Substitutions in an antibody Fv against a YmaF family protein

The target is a YmaF family protein from Eubacteriales.

Target sequence: MKMHHVHNYYNKTTFDQGHTHKMRGVTSYEIPTGNSHVHSYNGVTTVDRAHVHHYSGVTGPAIPLAGGGHTHEYQGPTTIDQGHCHHYKSLTGKEKATP

Starting Fv, numbered sequentially along each chain: VH: EVQLVESGGGLVQPGGSLRLSCAASGFTFSDYDMNWVRQAPGKGLEWVGEISVNEDIITTHYAESVKGRFTISRDDSKNSLYLQMNSLKTEDTAVYYCAREGDPYSPDFEEDLAKQPWGQGTTVTVSS VL: DIVMTQTPLSLSVTPGQPASISCKSSQSLQFIFGLGGLNWVLQKPGQSPQRLIYEASNRASGVPDRFSGSGSGTDFTLKISRVEAEDVGVYYCMQDYGLLTFGQGTKLEIK

Structure prediction before any mutation:
């Protein structure tokens, strides 16, 4: 069976309109891009100020880590809710193999 | 080695005030969000509140049972977390723990979660 | 708030036998690929809480492999394959997907 992997991610959005949200989720399986790969992701932020935002995107290519394994950069805006959106930019966790 | 040490507990009358401290060491304190959690005698764990830092802006969230009476603050230069408790009630009697979250901006955030992020606790007794 | 419900609330086990504790959340704790913001915490008598499992199935540092976590969505399970005397205490599930909330606790005793 072919082994696939995913990445967990966890970050906070920018502070806008007096608040911020947390983002936590798991990426898709790897999506090949020539000599590297990326991952897609989507989700819903935590509730703050009685609302949430949705987000989706595609990571950058794999970034090797000195101790082994790799990570991916991801960034983008959330959806607009209650007249505003937030931005995020962070690194995923290390790859997690799936059976 | 990550260490969290709570202090400042004691006996106080209802309506009184008390300030708890949590001294942190073994990690870059300013990178982490922090929580207060309490446990009443013979009861389970109850979340009290959190303090979060984003772009040098501090936000706080509180359990309904303490909102308006308790205030969480931090001093990153002293690696310290604080809980100011006002208008104390007998229901606030508990052991209070501080707890660390994982670093959201590190690819090693899961390694952070693997560690033991709890302090040893400090006891607050509110009684007449 | 996300309500966490544990069963059973008390468990008496003969040493060497397995134990299983269930935790249900009032909201899903995972997205499409199974991320669990679900933790298991043990509080031994007279001690502070210690994390056993994070993200539903990952053992914390120093936790013996007889402890395992599983589950996704709203249903999670902690298993101890062979209970030892040192495992006595109260086990809590805790979610950190949103603001922290805890289950009621399961007291594990040796009989």
């Amino acid at each position: 069976m072919k082994m696939h992997h995913v990445h967990n991610y966890y970050n906070k959005t920018t502070f806008d309109q007096g608040h911020t949200h947390k983002m936590r989720g798991v990426t898709s399986y790897e999506i090949p891009t020539g000599n590297s790969h990326v991952h897609s992701y989507n989700g819903v932020t935590t509730v703050d100020r009685a609302h949430v935002h949705h987000y989706s995107g595609v990571t950058g290519p794999a970034i090797p880590l000195a101790g082994g394994g790799h990570t991916h950069e991801y960034q983008g805006p959330t959806t607009i809710d209650q007249g505003h959106c937030h931005h995020y930019k962070s690194l995923t966790g290390k790859e997690k193999a799936t059976p | 080695e990550v260490q969290l040490v709570e202090s400042g507990g004691g006996l106080v009358q209802p309506g009184g005030s008390l300030r708890l401290s949590c001294a942190a060491s073994g990690f870059t304190f300013s990178d982490y969000d922090m929580n207060w959690v309490r446990q009443a005698p013979g009861k389970g764990l109850e979340w009290v509140g959190e303090i979060s830092v984003n772009e040098d802006i501090i936000t706080t969230h509180y359990a309904e049972s303490v909102k308006g009476r308790f205030t969480i603050s931090r001093d990153d230069s002293k690696n310290s977390l604080y809980l100011q408790m006002n208008s104390l009630k007998t229901e606030d009697t508990a052991v209070y723990y501080c707890a660390r979250e994982g670093d959201p901006y590190s690819p090693d955030f899961e390694e952070d979660l693997a560690k033991q992020p709890w302090g040893q606790g400090t006891t607050v007794t509110v009684s007449s | 708030d996300i309500v966490m419900t544990q069963t059973p609330l008390s468990l008496s086990v003969t040493p060497g036998q397995p134990a299983s504790i269930s935790c249900k959340s009032s909201q899903s704790l995972q997205f499409i690929f199974g991320l669990g913001g679900l933790n298991w915490v043990l509080q031994k008598p007279g001690q502070s809480p210690q994390r056993l499992i994070y993200e539903a199935s990952n053992r914390a540092s120093g936790v013996p492999d007889r402890f395992s976590g599983s589950g996704s969505g709203t249903d999670f399970t902690l298993k101890i394959s062979r209970v030892e005397a040192e495992d006595v205490g109260v086990y809590y599930c805790m979610q950190d997907y949103g603001l922290l909330t805890f289950g009621q606790g399961t007291k594990l005793e040796i009989k």

None of these binders has been made or assayed, and all structures and binding effects are predictions.

The first mutant is VH Y105->E + VL G34->W. The tyrosine grazes target N11, K12, K89 and S90, while the glycine has no stable contact. The pair is computed to be unfavorable, so the starting Fv remains the baseline. The mutant cannot be placed reliably on the target, and neither substitution can be blamed individually.

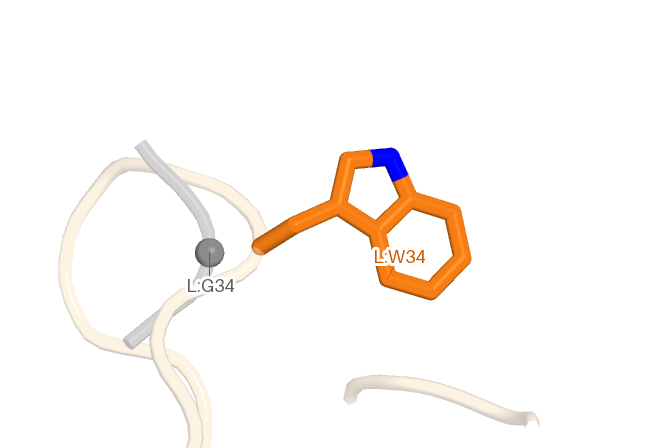
VL G34->W is overlaid on the baseline pose with no target residue in range; close-ups show old side chains gray, new ones orange and target residues blue. These views use one predicted model apiece and draw its polar contacts as dashes; the description keeps to bonds found in a majority of the models.

VL L35->I alters a leucine lying against target R24, G25 and V26. Predicted binding is essentially unchanged, and leucine stays. Isoleucine only brushes V26, but new contacts elsewhere, including a salt bridge from VH E111 to target K94, may compensate.

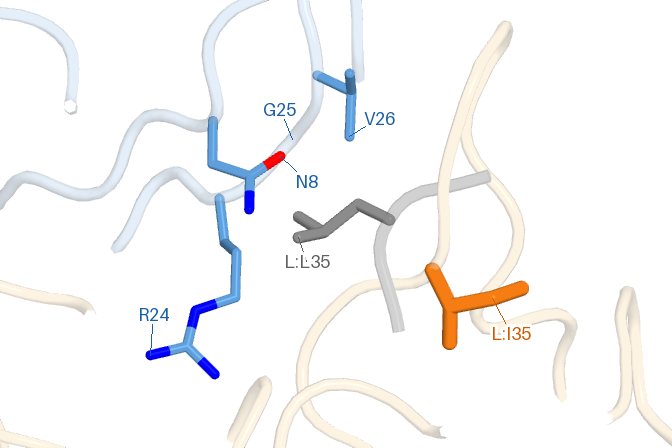
VL L35->I is shown with target N8, R24, G25 and V26.

VL D96->N neutralizes an aspartate that forms a salt bridge with target R24. The substitution is computed to be neutral and is not kept. Asparagine hydrogen-bonds to R24 and VL Y97 gains contact with it, which may offset the lost charge pair.

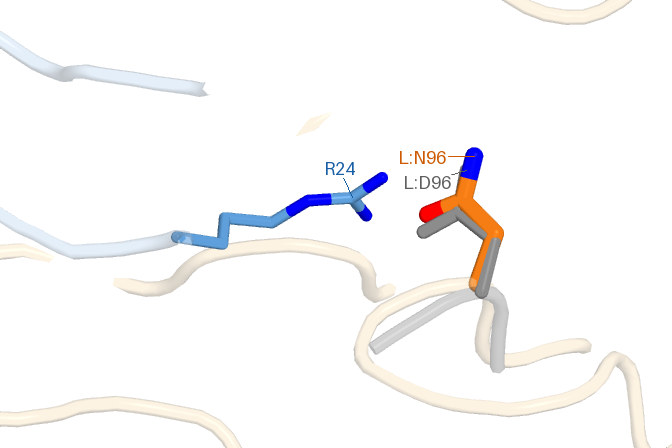
VL D96->N is shown with target R24.

VH E50->L replaces a CDR-H2 glutamate that has no persistent target contact. Neither a gain nor a loss is predicted, and the baseline stands. Leucine also finds no partner, which probably explains the indifference.

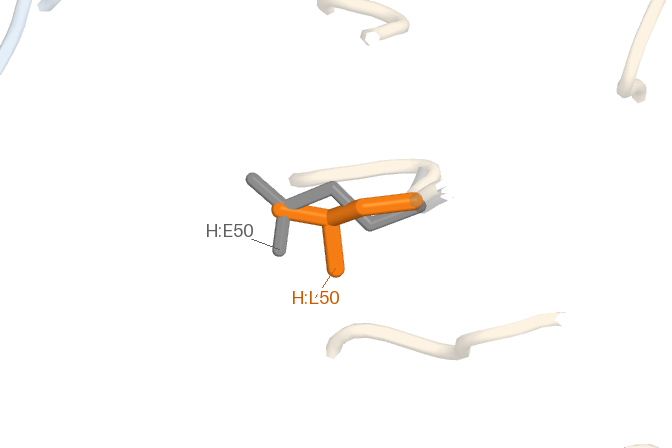
VH E50->L is overlaid on the mutant pose, with no target residue in range.

VH P107->L changes a CDR-H3 proline nestled against target L65, T71 and L91. The result is a predicted loss, and proline is retained. No reliable bound model emerges, so the cause is uncertain, although the compact ring may both fit this patch and hold the loop in shape.

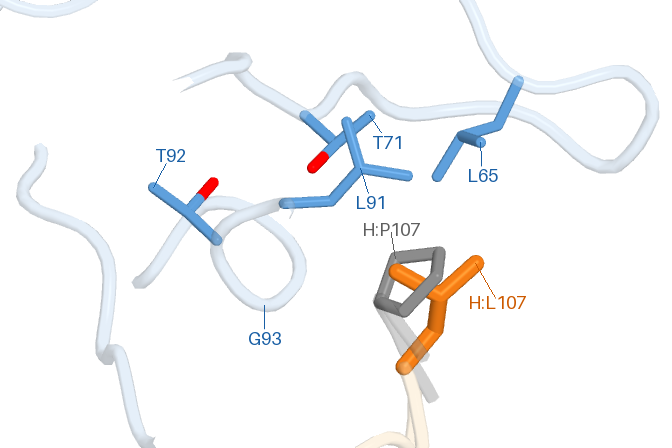
VH P107->L appears with target L65, T71, L91, T92 and G93.

VH E55->L replaces a glutamate resting against target T14. This mutant is expected to be a stronger binder and becomes the baseline. Leucine lies against target K89. A nonpolar side chain may suit the hydrocarbon stem of that lysine, and it avoids the cost of stripping water from a carboxylate.

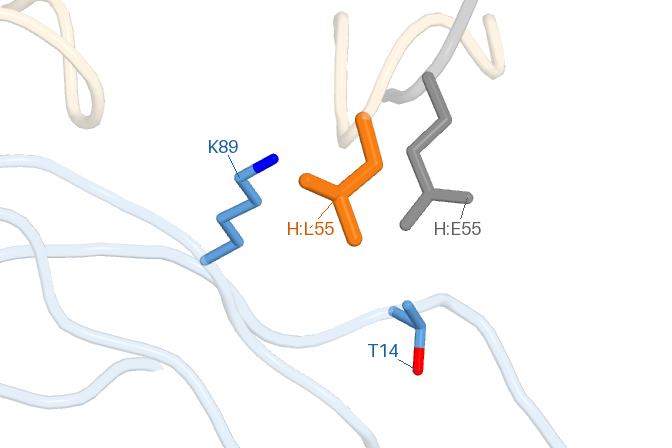
VH E55->L is overlaid beside target T14 and K89.

VH E110->G removes a side chain that touches and hydrogen-bonds to target N8 and forms a salt bridge with target K96. It is computed to be unfavorable and is dropped. Glycine keeps none of these interactions, and VH P104 and P107 also lose contacts, suggesting that the glutamate helps seat CDR-H3.

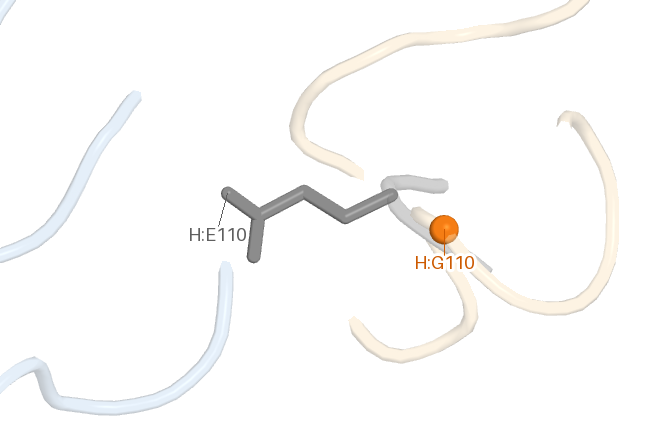
VH E110->G is overlaid on the mutant pose, with no target residue nearby.

VH P104->R + VL Y97->W alters both CDR3 loops. The proline contacts target Y10 and N11 and hydrogen-bonds through its backbone to target S90; the tyrosine contacts target T46 and hydrogen-bonds to the target V47 backbone. A loss is predicted, and neither is kept. Arginine preserves the proline's contacts but brings positive charge close to target K12, while tryptophan touches target M23, R24 and T46 without the hydrogen bond. Either the repulsion or the missing bond could be responsible.

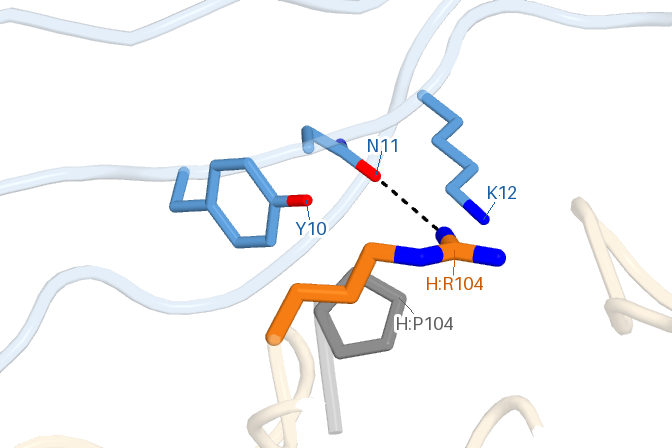
VH P104->R is shown with target Y10, N11 and K12.

VH Y105->S shortens a tyrosine that sits against target S90 in the current baseline. A weaker binder is expected, so tyrosine stays. Serine only skims target L91 and is probably too small to replace the ring's packing surface.

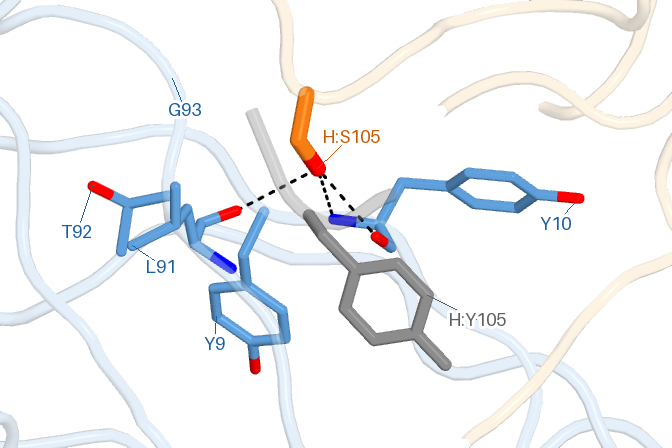
VH Y105->S is overlaid beside target Y9, Y10, L91, T92 and G93.

VL F33->P replaces a CDR-L1 phenylalanine in contact with target V26. The substitution is computed to be favorable and joins the baseline. Proline makes no lasting target contact, so contacts do not explain the result; a stiffer loop is one possibility.

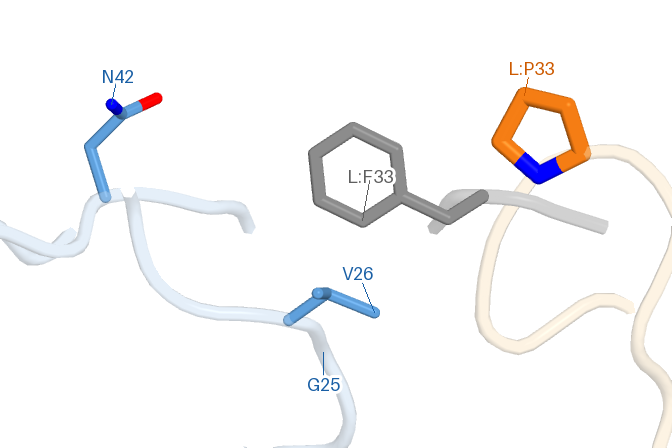
VL F33->P appears with target G25, V26 and N42.

VH F109->A removes a ring that lies against target N8, Y9, Y10, R24 and G93. The predicted loss is large, and the mutant is set aside. Alanine holds none of these contacts, and new salt bridges elsewhere do not make up the difference. The ring appears to be a principal anchor on the target's strands.

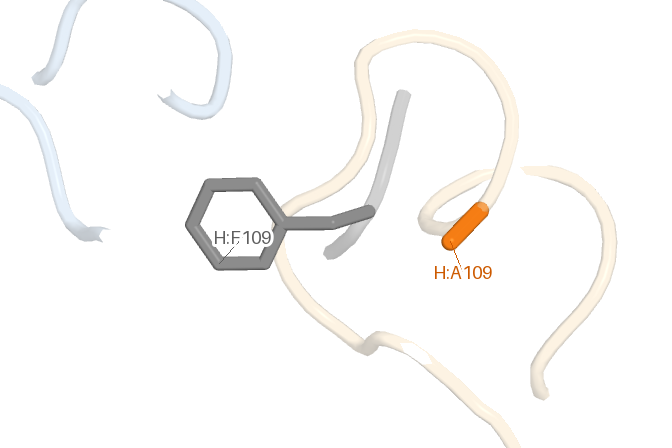
VH F109->A is overlaid on the mutant pose, with no target residue in range.

VL L35->I recurs on the updated baseline, where leucine contacts target R24. Computed binding is about the same, and leucine is again retained. Isoleucine also contacts R24, suggesting that either aliphatic shape serves here.

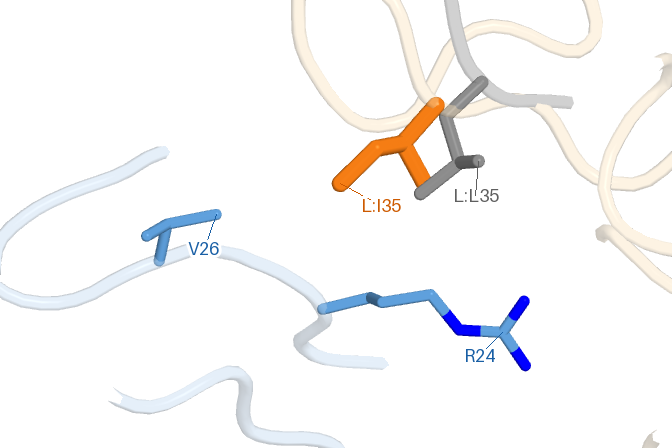
VL L35->I is shown with target R24 and V26.

VL F31->E + VL E55->D changes a ring touching target R24 and T46 and a glutamate that forms a salt bridge with the same arginine. The mutant is expected to be a much weaker binder and is discarded. VL E31 has no stable contact, and the shorter VL D55 scarcely reaches target R24. Loosening the hold on this arginine is the likely cause, though the two effects cannot be separated.

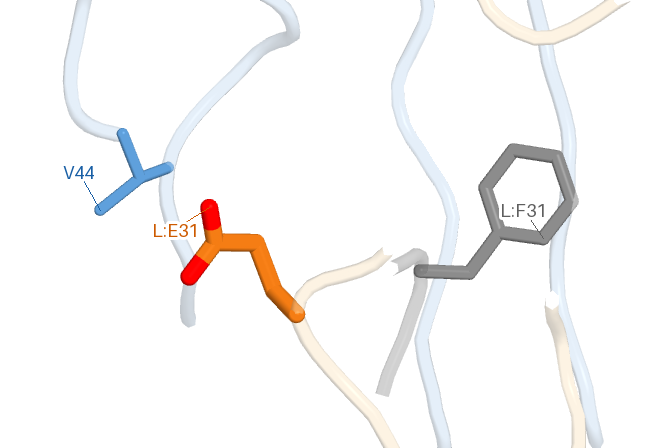
VL F31->E is overlaid beside target V44.

VH G102->A adds a methyl group at a position with no consistent target contact. It gives a predicted gain and is carried forward. Alanine lightly touches target Y10, while VH E50 gains a salt bridge with target K12. With so little direct contact, the benefit may come from restricting the CDR-H3 backbone.

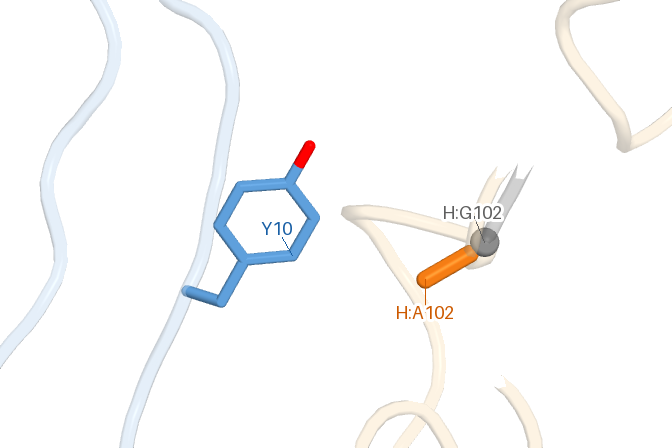
VH G102->A is shown with target Y10.

VH S52->W enlarges a serine that hydrogen-bonds to target K12. It is computed to be strongly unfavorable, and serine stays. Tryptophan presses against target K12, F15 and T20, but the Fv shifts and VH N54 loses its hydrogen bonds to target T13 and T20. The site seems too tight for so large a ring.

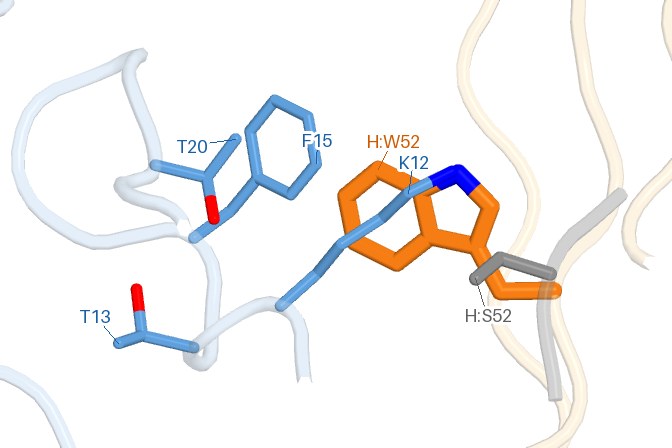
VH S52->W is overlaid beside target K12, T13, F15 and T20.

VH E110->N puts a shorter, neutral amide in place of the glutamate that engages target N8 and K96. A large loss is predicted, leaving the baseline unchanged. Asparagine, like glycine, holds neither partner, so the position probably needs glutamate's reach, its charge or both.

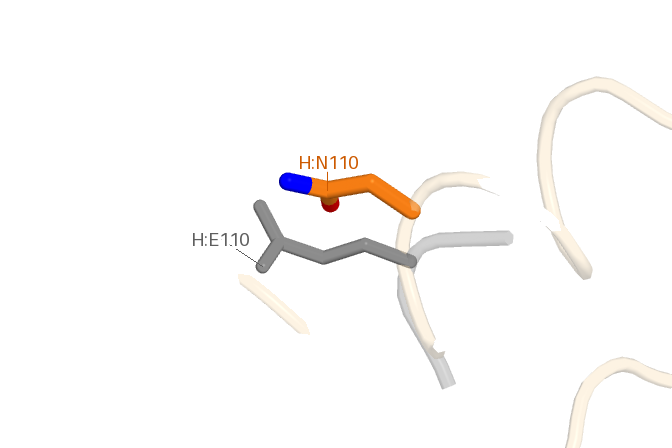
VH E110->N is overlaid on the mutant pose, with no target residue nearby.

VH T59->M lengthens a side chain that rests on target F15. This mutant is expected to be a far weaker binder and is not adopted. Methionine still touches F15, but VH N54 loses its own contact with that ring and its hydrogen bond to target T20, possibly through crowding.

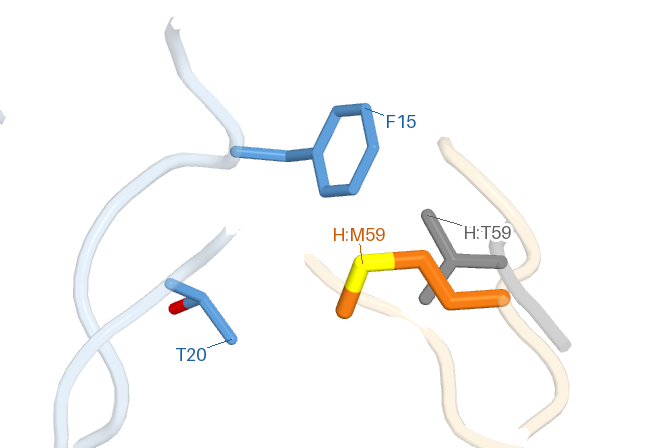
VH T59->M appears with target F15 and T20.

VH D108->Y + VH L113->M replaces an aspartate that now only grazes target K94 and a leucine with no stable contact. The pair is computed to be favorable, and both are kept. Tyrosine meets target L65 and methionine meets target Y10, although VH E50 loses its salt bridge to target K12. Broader nonpolar packing plausibly explains the result, but neither substitution can be credited alone.

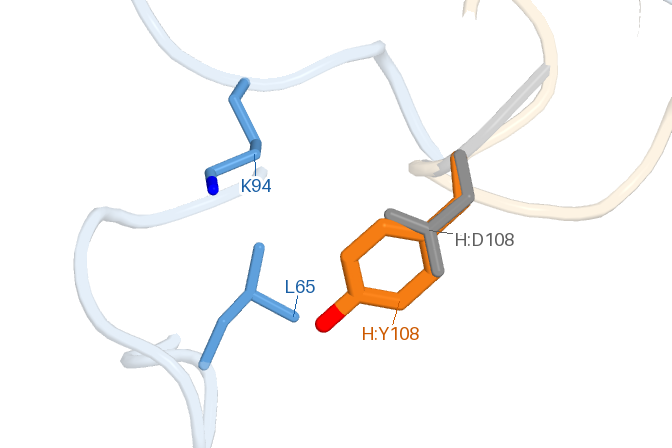
VH D108->Y is shown with target L65 and K94.

The best design of the series is VH E55->L + VH G102->A + VH D108->Y + VH L113->M + VL F33->P. Its interface is modelled with confidence, and it is expected to be a much stronger binder than the starting Fv.

Final Fv: VH: EVQLVESGGGLVQPGGSLRLSCAASGFTFSDYDMNWVRQAPGKGLEWVGEISVNLDIITTHYAESVKGRFTISRDDSKNSLYLQMNSLKTEDTAVYYCAREADPYSPYFEEDMAKQPWGQGTTVTVSS VL: DIVMTQTPLSLSVTPGQPASISCKSSQSLQFIPGLGGLNWVLQKPGQSPQRLIYEASNRASGVPDRFSGSGSGTDFTLKISRVEAEDVGVYYCMQDYGLLTFGQGTKLEIK

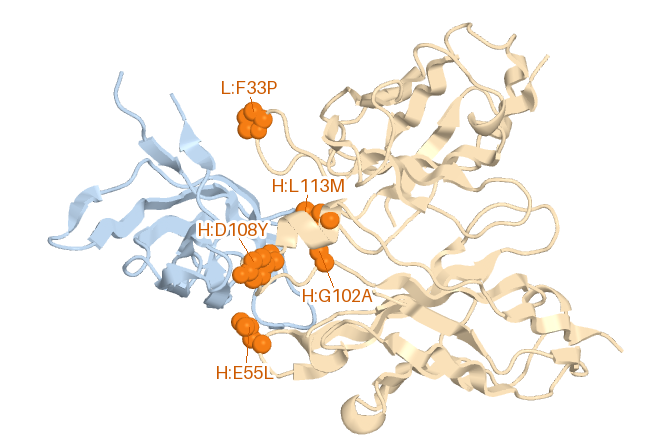
The final complex shows the target in pale blue, the Fv in pale orange and the side chains that differ from the start as orange spheres.

The predictions favor a binder that lays CDR-H3 across the target's strands. Its key features are an aromatic VH F109 against target N8, Y9, Y10 and G93, a long acidic VH E110 reaching target N8 and K96, a compact VH P107 against target L65, T71 and L91, and a large ring at VH Y105. VH Y108 and M113 are favored as a pair, as are leucine at VH 55 and the less flexible VH A102 and VL P33 individually.

Around target K12, F15 and T20, the models favor small polar side chains at VH 52 and 59, with the acidic VH D33 and E101 pairing with the lysine. Target R24 is held by the ring of VL F31 and the carboxylate of VL E55, whose importance is assessed only jointly. VL 35, VL 96 and VH 50 tolerate the substitutions tried. The predictions argue against trimming the CDR-H3 anchors, adding bulk at VH 52 or 59, and, less certainly, placing positive charge beside target K12.